# Reading a nanobody interface, one mutant at a time

The target is a transcription elongation factor from Thermoprotei archaea, or possibly one domain of it.

Target sequence: MGSSSIRGARLGRRKKRRKVVKVVRRLPKIFQCPACGMVALTVSMDEVETETGPSKVAYIICNNPSCCLRAELYGLPMIFEPVDAYSKFVDLYNAGEVGVRFECASEGEERREGE

The site spans several strands, their adjoining loops and part of a helix, mixing charged and hydrophobic side chains. The binder is a 126-residue nanobody with three binding loops, CDR1 to CDR3.

Starting nanobody: QVQLVESGGGLVQAGGSLRLSCAASGRTSSILLVGWFRQAQGKEREFVATIAWYGGRTYYTNSVKGRFTISRDDATNTVYLQMNSLKPEDTAIYYCAAAAEGIITNPESESQYNYWGQGTQVTVSS

The two are predicted to dock like this:
Amino acid sequence: MGSSSIRGARLGRRKKRRKVVKVVRRLPKIFQCPACGMVALTVSMDEVETETGPSKVAYIICNNPSCCLRAELYGLPMIFEPVDAYSKFVDLYNAGEVGVRFECASEGEERREGE
Amino acid sequence: QVQLVESGGGLVQAGGSLRLSCAASGRTSSILLVGWFRQAQGKEREFVATIAWYGGRTYYTNSVKGRFTISRDDATNTVYLQMNSLKPEDTAIYYCAAAAEGIITNPESESQYNYWGQGTQVTVSS
């Protein structure tokens, strides 16, 4: 009846949980571009320390090679997540109140450094 | 609370170059953008170029792309506008402006800039 050494494995198997656990991978969020309609728009955010406290910058990029929309929002509250910046961008875009550019990258740029 | 002092204006022949400087002082860590606007006699003030204070993203009006370069010296809190291949239509008063408050959604819109210098004259003779 060897029992239990395995039970001890539970404790010693305490390595346990490690298994299922766990690691939650965050998937990038991709949004519908209000200019071209494709689900190709990404929003990334940086934190910036200013004298009045921290704020966020949102960088908005449409990855549709026929659109290549670019925009930036500065001075966003720290509570903003990418979806919040996206919602604000769409409202501003539809109101004509955001500066946008359409800048497709040159093919030659991929050889810029061969890094 | 942000003060801006322009320098570097003057008279130059067409095809020549000038470098404008904008020294920022005061609460400069609150600045988000610094840029240049210009006003020719009898015309509305128009956007020329701007640079993000952090990260260095630049923005240019189409008529100056390839000729003008905006840059920042972090050590001195000074923004430069290098103007090459100057044309008579570049003649204007050039204003330095800073955006330091609120959410900024259009770096090319002068209404987003809360601090302004006194302006410096650039005259390009033919």

Residues are numbered sequentially along each chain, not by an antibody scheme. Every structure and binding effect here is computed, not measured. Each mutant is made from, and compared with, the working design, meaning the best so far.

## CDR3 and its neighboring loops

Is N106F predicted to bind more strongly, more weakly or the same? Far more weakly. Binder N106 in CDR3 rests against target G99, and with phenylalanine no reliable complex emerges. A large ring may not fit so close to the target's backbone.

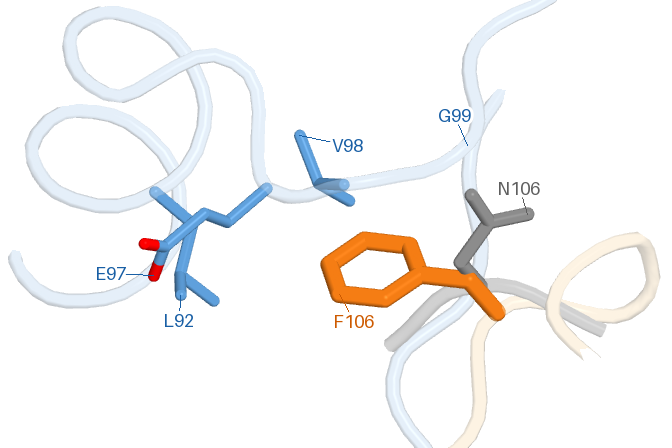
N106F overlaid on the earlier pose near target E97, V98 and G99, with the old side chain gray, the new one orange and target residues blue. The close-ups each come from a single predicted structure, whose polar contacts are dashed; the text goes by what most predictions agree on, which may be fewer bonds.

True or false: S30R with I104L is predicted to favor binding. False; the pair strongly disfavors it, leaving the binding mode uncertain. Binder S30 in CDR1 has no steady contact, whereas I104 in CDR3 lies against target Y74 and shares a backbone hydrogen bond with it. Leucine's different branching could disturb that fit, but the arginine could also be responsible.

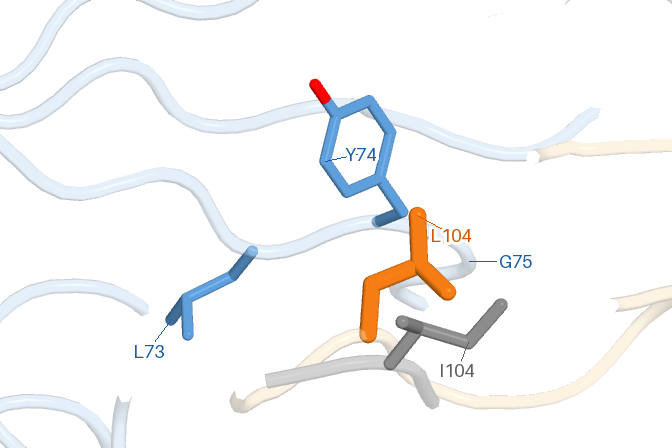
I104L overlaid on the earlier pose beside target L73, Y74 and G75.

Is the Y54L, P107I mutant predicted to bind more strongly? Yes, and it becomes the working design. Binder position 54 in CDR2 trades contact with target V48 for E49. In CDR3, P107 only grazes target Y74, while isoleucine settles against it, plausibly burying more of the ring. Neither mutation can be credited alone.

Nearby, binder R57 gives up a salt bridge to target E72 and an awkward closeness to the positive R101, and now leans on target Y59. The binder's own Y59 loses its hydrogen bond to E72, and framework K65 gains a salt bridge to target E103.

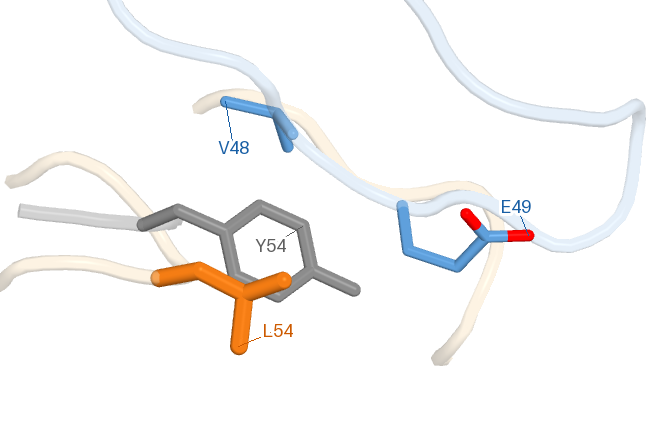
Y54L beside target V48 and E49.

Say whether Y59V raises predicted binding. It doesn't; it lowers it sharply. Binder Y59 in CDR2 touches target E72 and hydrogen-bonds to target Y74. Valine has neither the reach nor the hydroxyl, which may be why the model finds no dependable pose.

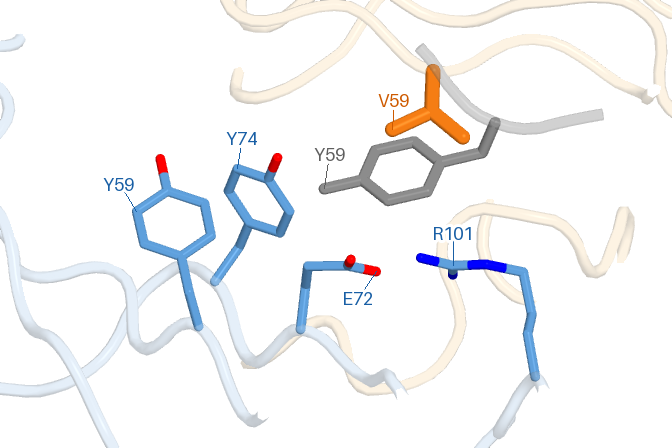
Binder mutation Y59V near target Y59, E72, Y74 and R101.

Does R57V belong with the stronger, weaker or unchanged binders? It is predicted to be much weaker, with no settled placement. Binder R57 in CDR2 lies against target Y59. Arginine offers an aromatic ring both a long chain and a positive charge, and valine supplies neither.

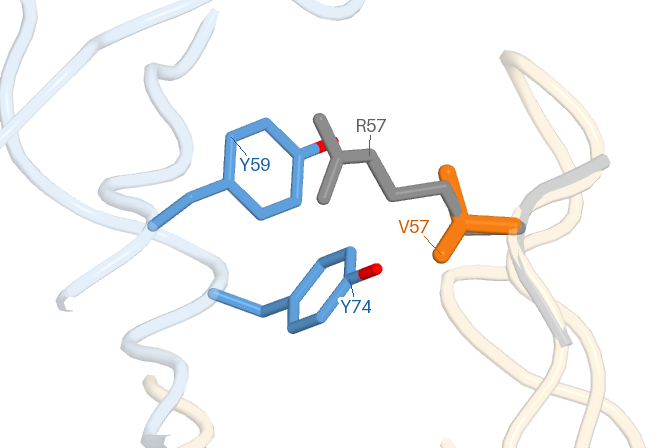
R57V overlaid on the earlier pose near target Y59 and Y74.

True or false: I103R should favor binding. False; predicted binding falls steeply and the pose becomes unreliable. Binder I103 in CDR3 nestles against target L76 and K88. Arginine would bring a charge against the leucine and close to a lysine of the same sign, a likely double penalty.

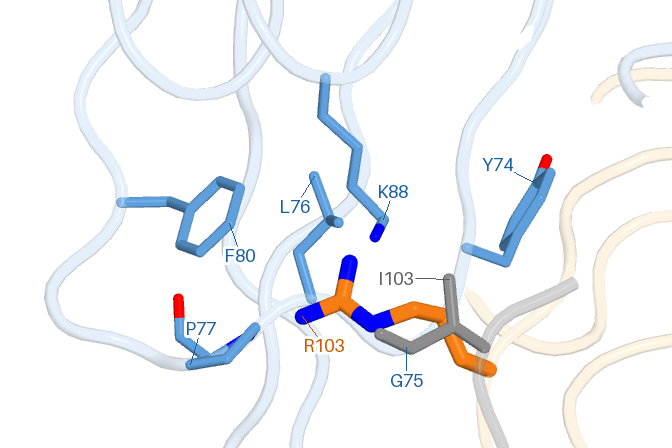
I103R overlaid on the earlier pose near target L76, P77, F80 and K88.

Is the L33V, I104T mutant expected to bind more strongly? No, it appears far weaker and fails to dock convincingly. Binder L33 in CDR1 and I104 in CDR3 both press on target Y74. Shortening one and making the other smaller and polar probably uncovers the ring, though their separate effects are unknown.

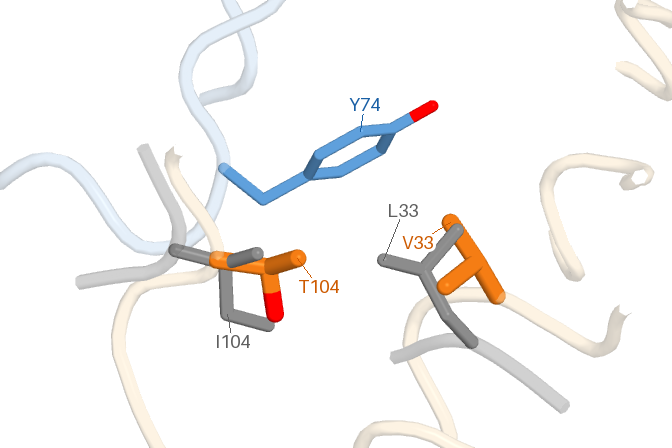
L33V and I104T around target Y74.

## CDR1 and CDR2 along the target's strands

Say whether L54F raises predicted binding. It does, and it joins the working design. Binder L54 reaches only target E49, while phenylalanine touches both E49 and V48. The broad ring seems to cover this strand better.

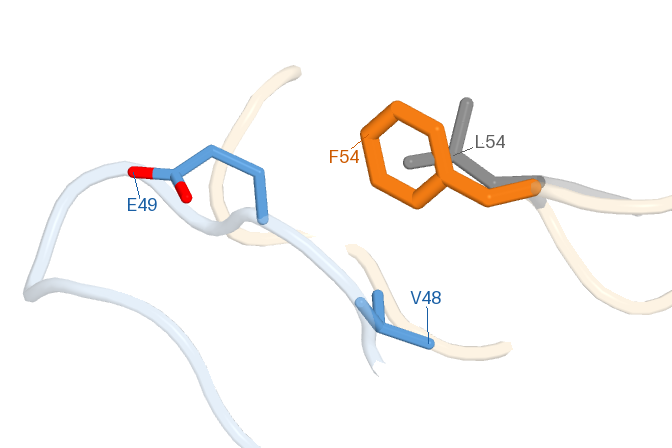
L54F beside target V48 and E49.

Would S30G be predicted to strengthen binding, weaken it or make no difference? It makes essentially no difference and is not kept. Binder S30 brushes target T50 and E51, and glycine has no steady contact. Binder S29 loses a backbone hydrogen bond to target E51, while binder F54 and Y59 gain contact with target T50 and Y74, respectively. These changes may cancel out.

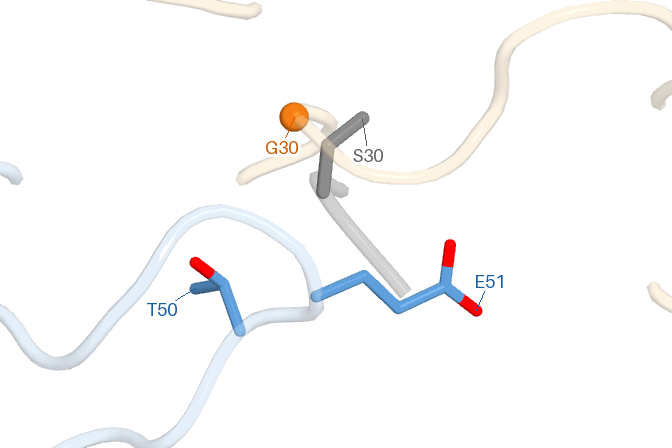
S30G near target T50 and E51.

True or false: R57Y is expected to favor binding. False; it heavily disfavors it. Tyrosine might seem able to replace binder R57 against target Y59, yet no credible pose results. Bulk alone apparently cannot substitute for arginine's flexible reach or charge.

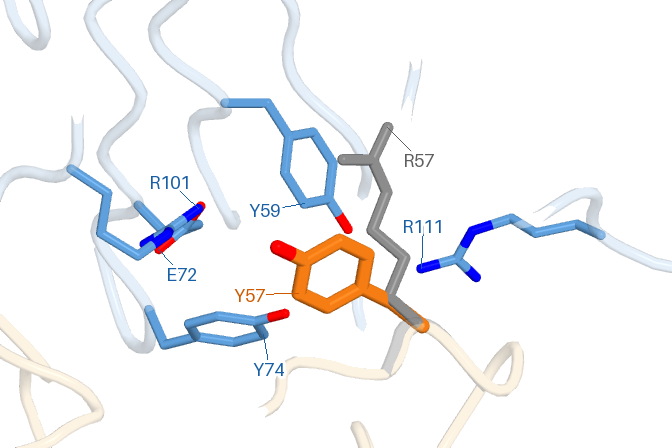
R57Y overlaid on the earlier pose near target Y59, E72, Y74 and R101.

Is the S30P mutant predicted to bind more strongly? Yes, and the mutation is carried forward. Where serine skims target T50 and E51, proline sits against T50 and T52, and binder L32 now reaches target Y74. Proline may both fill space and stiffen CDR1. The gain comes even though binder S29 loses its backbone bond to target E51, binder F54 leaves target V48, and binder K65 approaches the like-charged target R112.

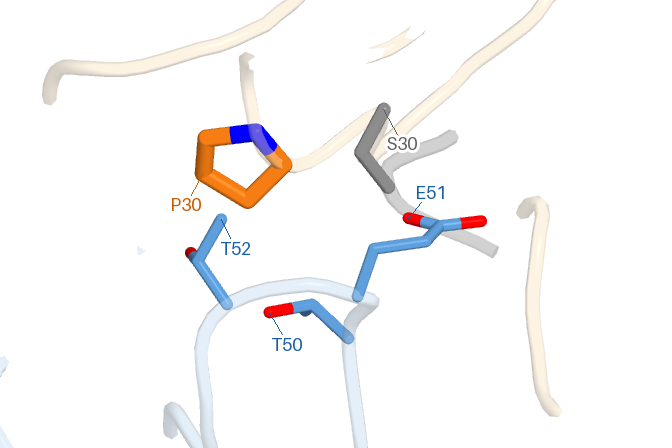
S30P beside target T50, E51 and T52.

Say whether R57L raises predicted binding. It doesn't; it lowers it greatly. With leucine replacing the arginine against target Y59, the complex is again poorly defined. Valine, tyrosine and leucine all lack arginine's charge and length, but these mutants cannot show which matters more.

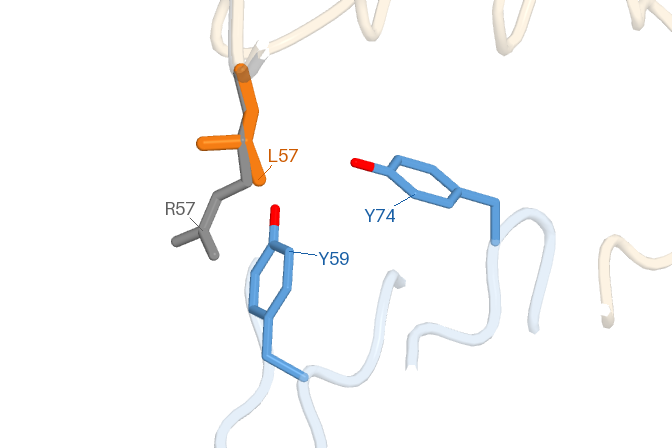
R57L overlaid on the earlier pose near target Y59 and Y74.

## Around target Y74 and the rim of the site

Is E101K predicted to be stronger, weaker or unchanged? About unchanged, so the working design keeps glutamate. Binder position 101 in CDR3 has no steady target contact with either charge. Binder K65 is no longer close to target R112, but that brings no evident benefit.

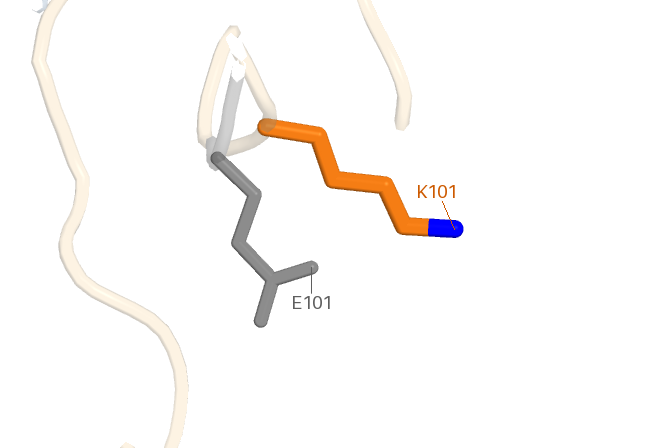
Binder mutation E101K, with no target residue near enough to draw.

True or false: with F54 and P30 now in place, Y59V should favor binding. False; the predicted loss is again large, with no trustworthy pose. Binder Y59 still touches target E72 and hydrogen-bonds to Y74, and the gains elsewhere apparently cannot replace it.

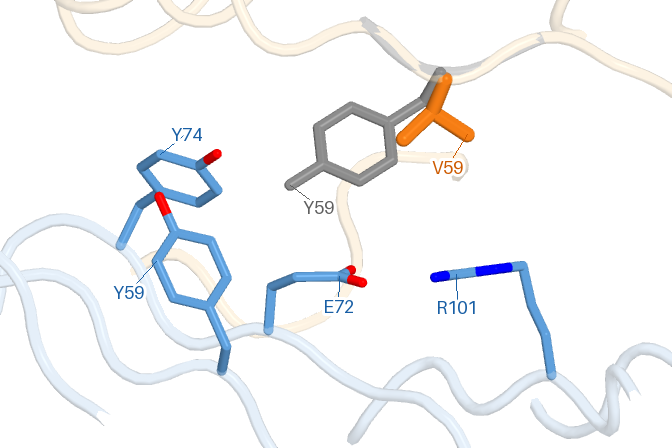
Binder mutation Y59V overlaid on the earlier pose near target Y59, E72, Y74 and R101.

Is the I104W, I107A mutant predicted to bind more strongly? No, it appears much weaker, and its placement is uncertain. Both binder isoleucines flank target Y74. Tryptophan may crowd the backbone hydrogen bond at 104, while alanine may leave a gap at 107. Position 104 has only been changed in pairs, so its individual role remains an inference.

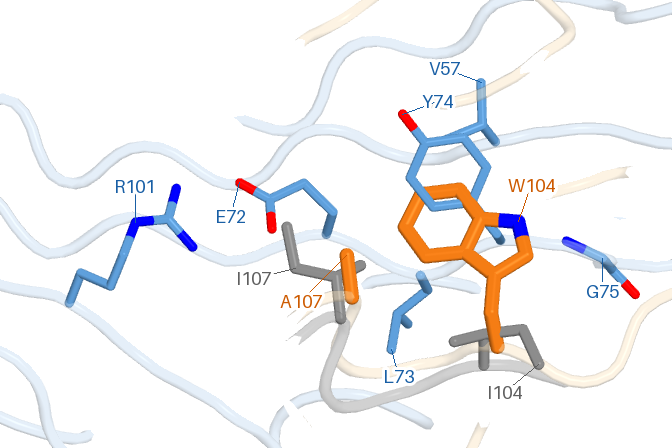
I104W and I107A overlaid on the earlier pose near target L73, Y74 and G75.

Say whether F54L raises predicted binding. It doesn't; it lowers it substantially, and the nanobody shifts. Binder F54 rests on target E49, but leucine ends up against target V83, with a backbone hydrogen bond to D84. Binder P30 loses target T52, and binder L32 loses Y74. Leucine holds the site in an earlier design, so the ring may matter more once P30 is present.

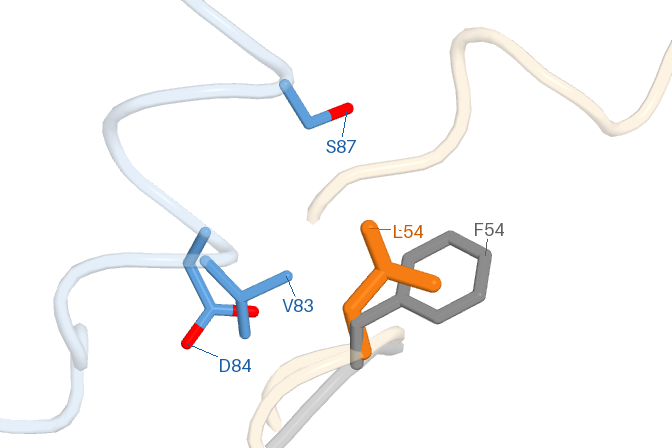
F54L near target V83, D84 and S87, with the old binder overlaid on the new pose.

Does G55N make a stronger, weaker or equivalent binder? A weaker one, by prediction. Binder G55 in CDR2 has no steady contact, and asparagine adds a hydrogen bond to target Y59. However, the pose moves: binder F54 exchanges target E49 for V48 and V57, while binder P30 and L32 lose target T52 and Y74. The new bond seems not to repay the rearrangement.

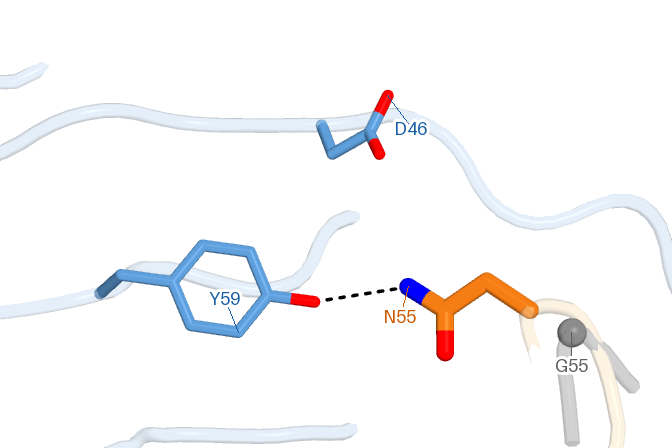
G55N near target D46 and Y59.

True or false: R27Y is predicted to favor binding. False; it markedly disfavors it, and no clear pose remains. Binder R27 in CDR1 forms a salt bridge with target E51. Neutral tyrosine cannot, which plausibly frees this end of the interface.

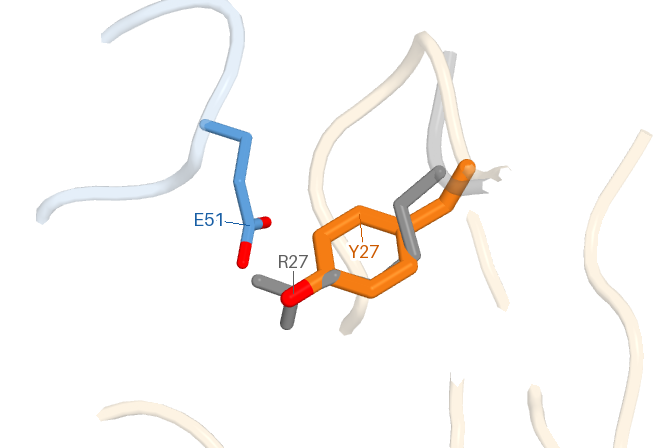
R27Y overlaid on the earlier pose beside target E51.

## What this target wants

The best design carries S30P, Y54F (by way of leucine) and P107I. It is predicted to bind far better than the start, with a confidently modelled interface.

Final nanobody: QVQLVESGGGLVQAGGSLRLSCAASGRTSPILLVGWFRQAQGKEREFVATIAWFGGRTYYTNSVKGRFTISRDDATNTVYLQMNSLKPEDTAIYYCAAAAEGIITNIESESQYNYWGQGTQVTVSS

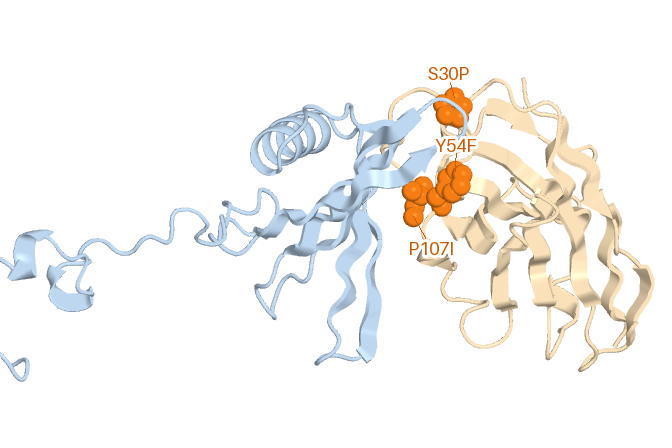
The final complex, with the target pale blue, the binder pale orange and side chains that differ from the start as orange spheres.

The predictions favor a snug, largely hydrophobic collar around target Y74, made of binder L32, L33, A52, I104 and I107, with a hydrogen bond from binder Y59. Binder I103 suits target L76 and K88, and compact N106 suits G99. Binder T105, never mutated, touches target L73, L92 and V98 and hydrogen-bonds to the backbone at E97 and G99.

Farther out, they favor proline at binder position 30 against target T50 and T52, phenylalanine at 54 against E49, and arginines at 27 and 57 facing target E51 and Y59. Binder K65 and E108 form untested salt bridges with target E110 and R112, while binder position 101 accepts either charge.

The models argue against replacing those arginines with neutral residues, shrinking binder position 54 or 59, enlarging 55 or 106, putting positive charge at 103, or reshaping the collar around target Y74.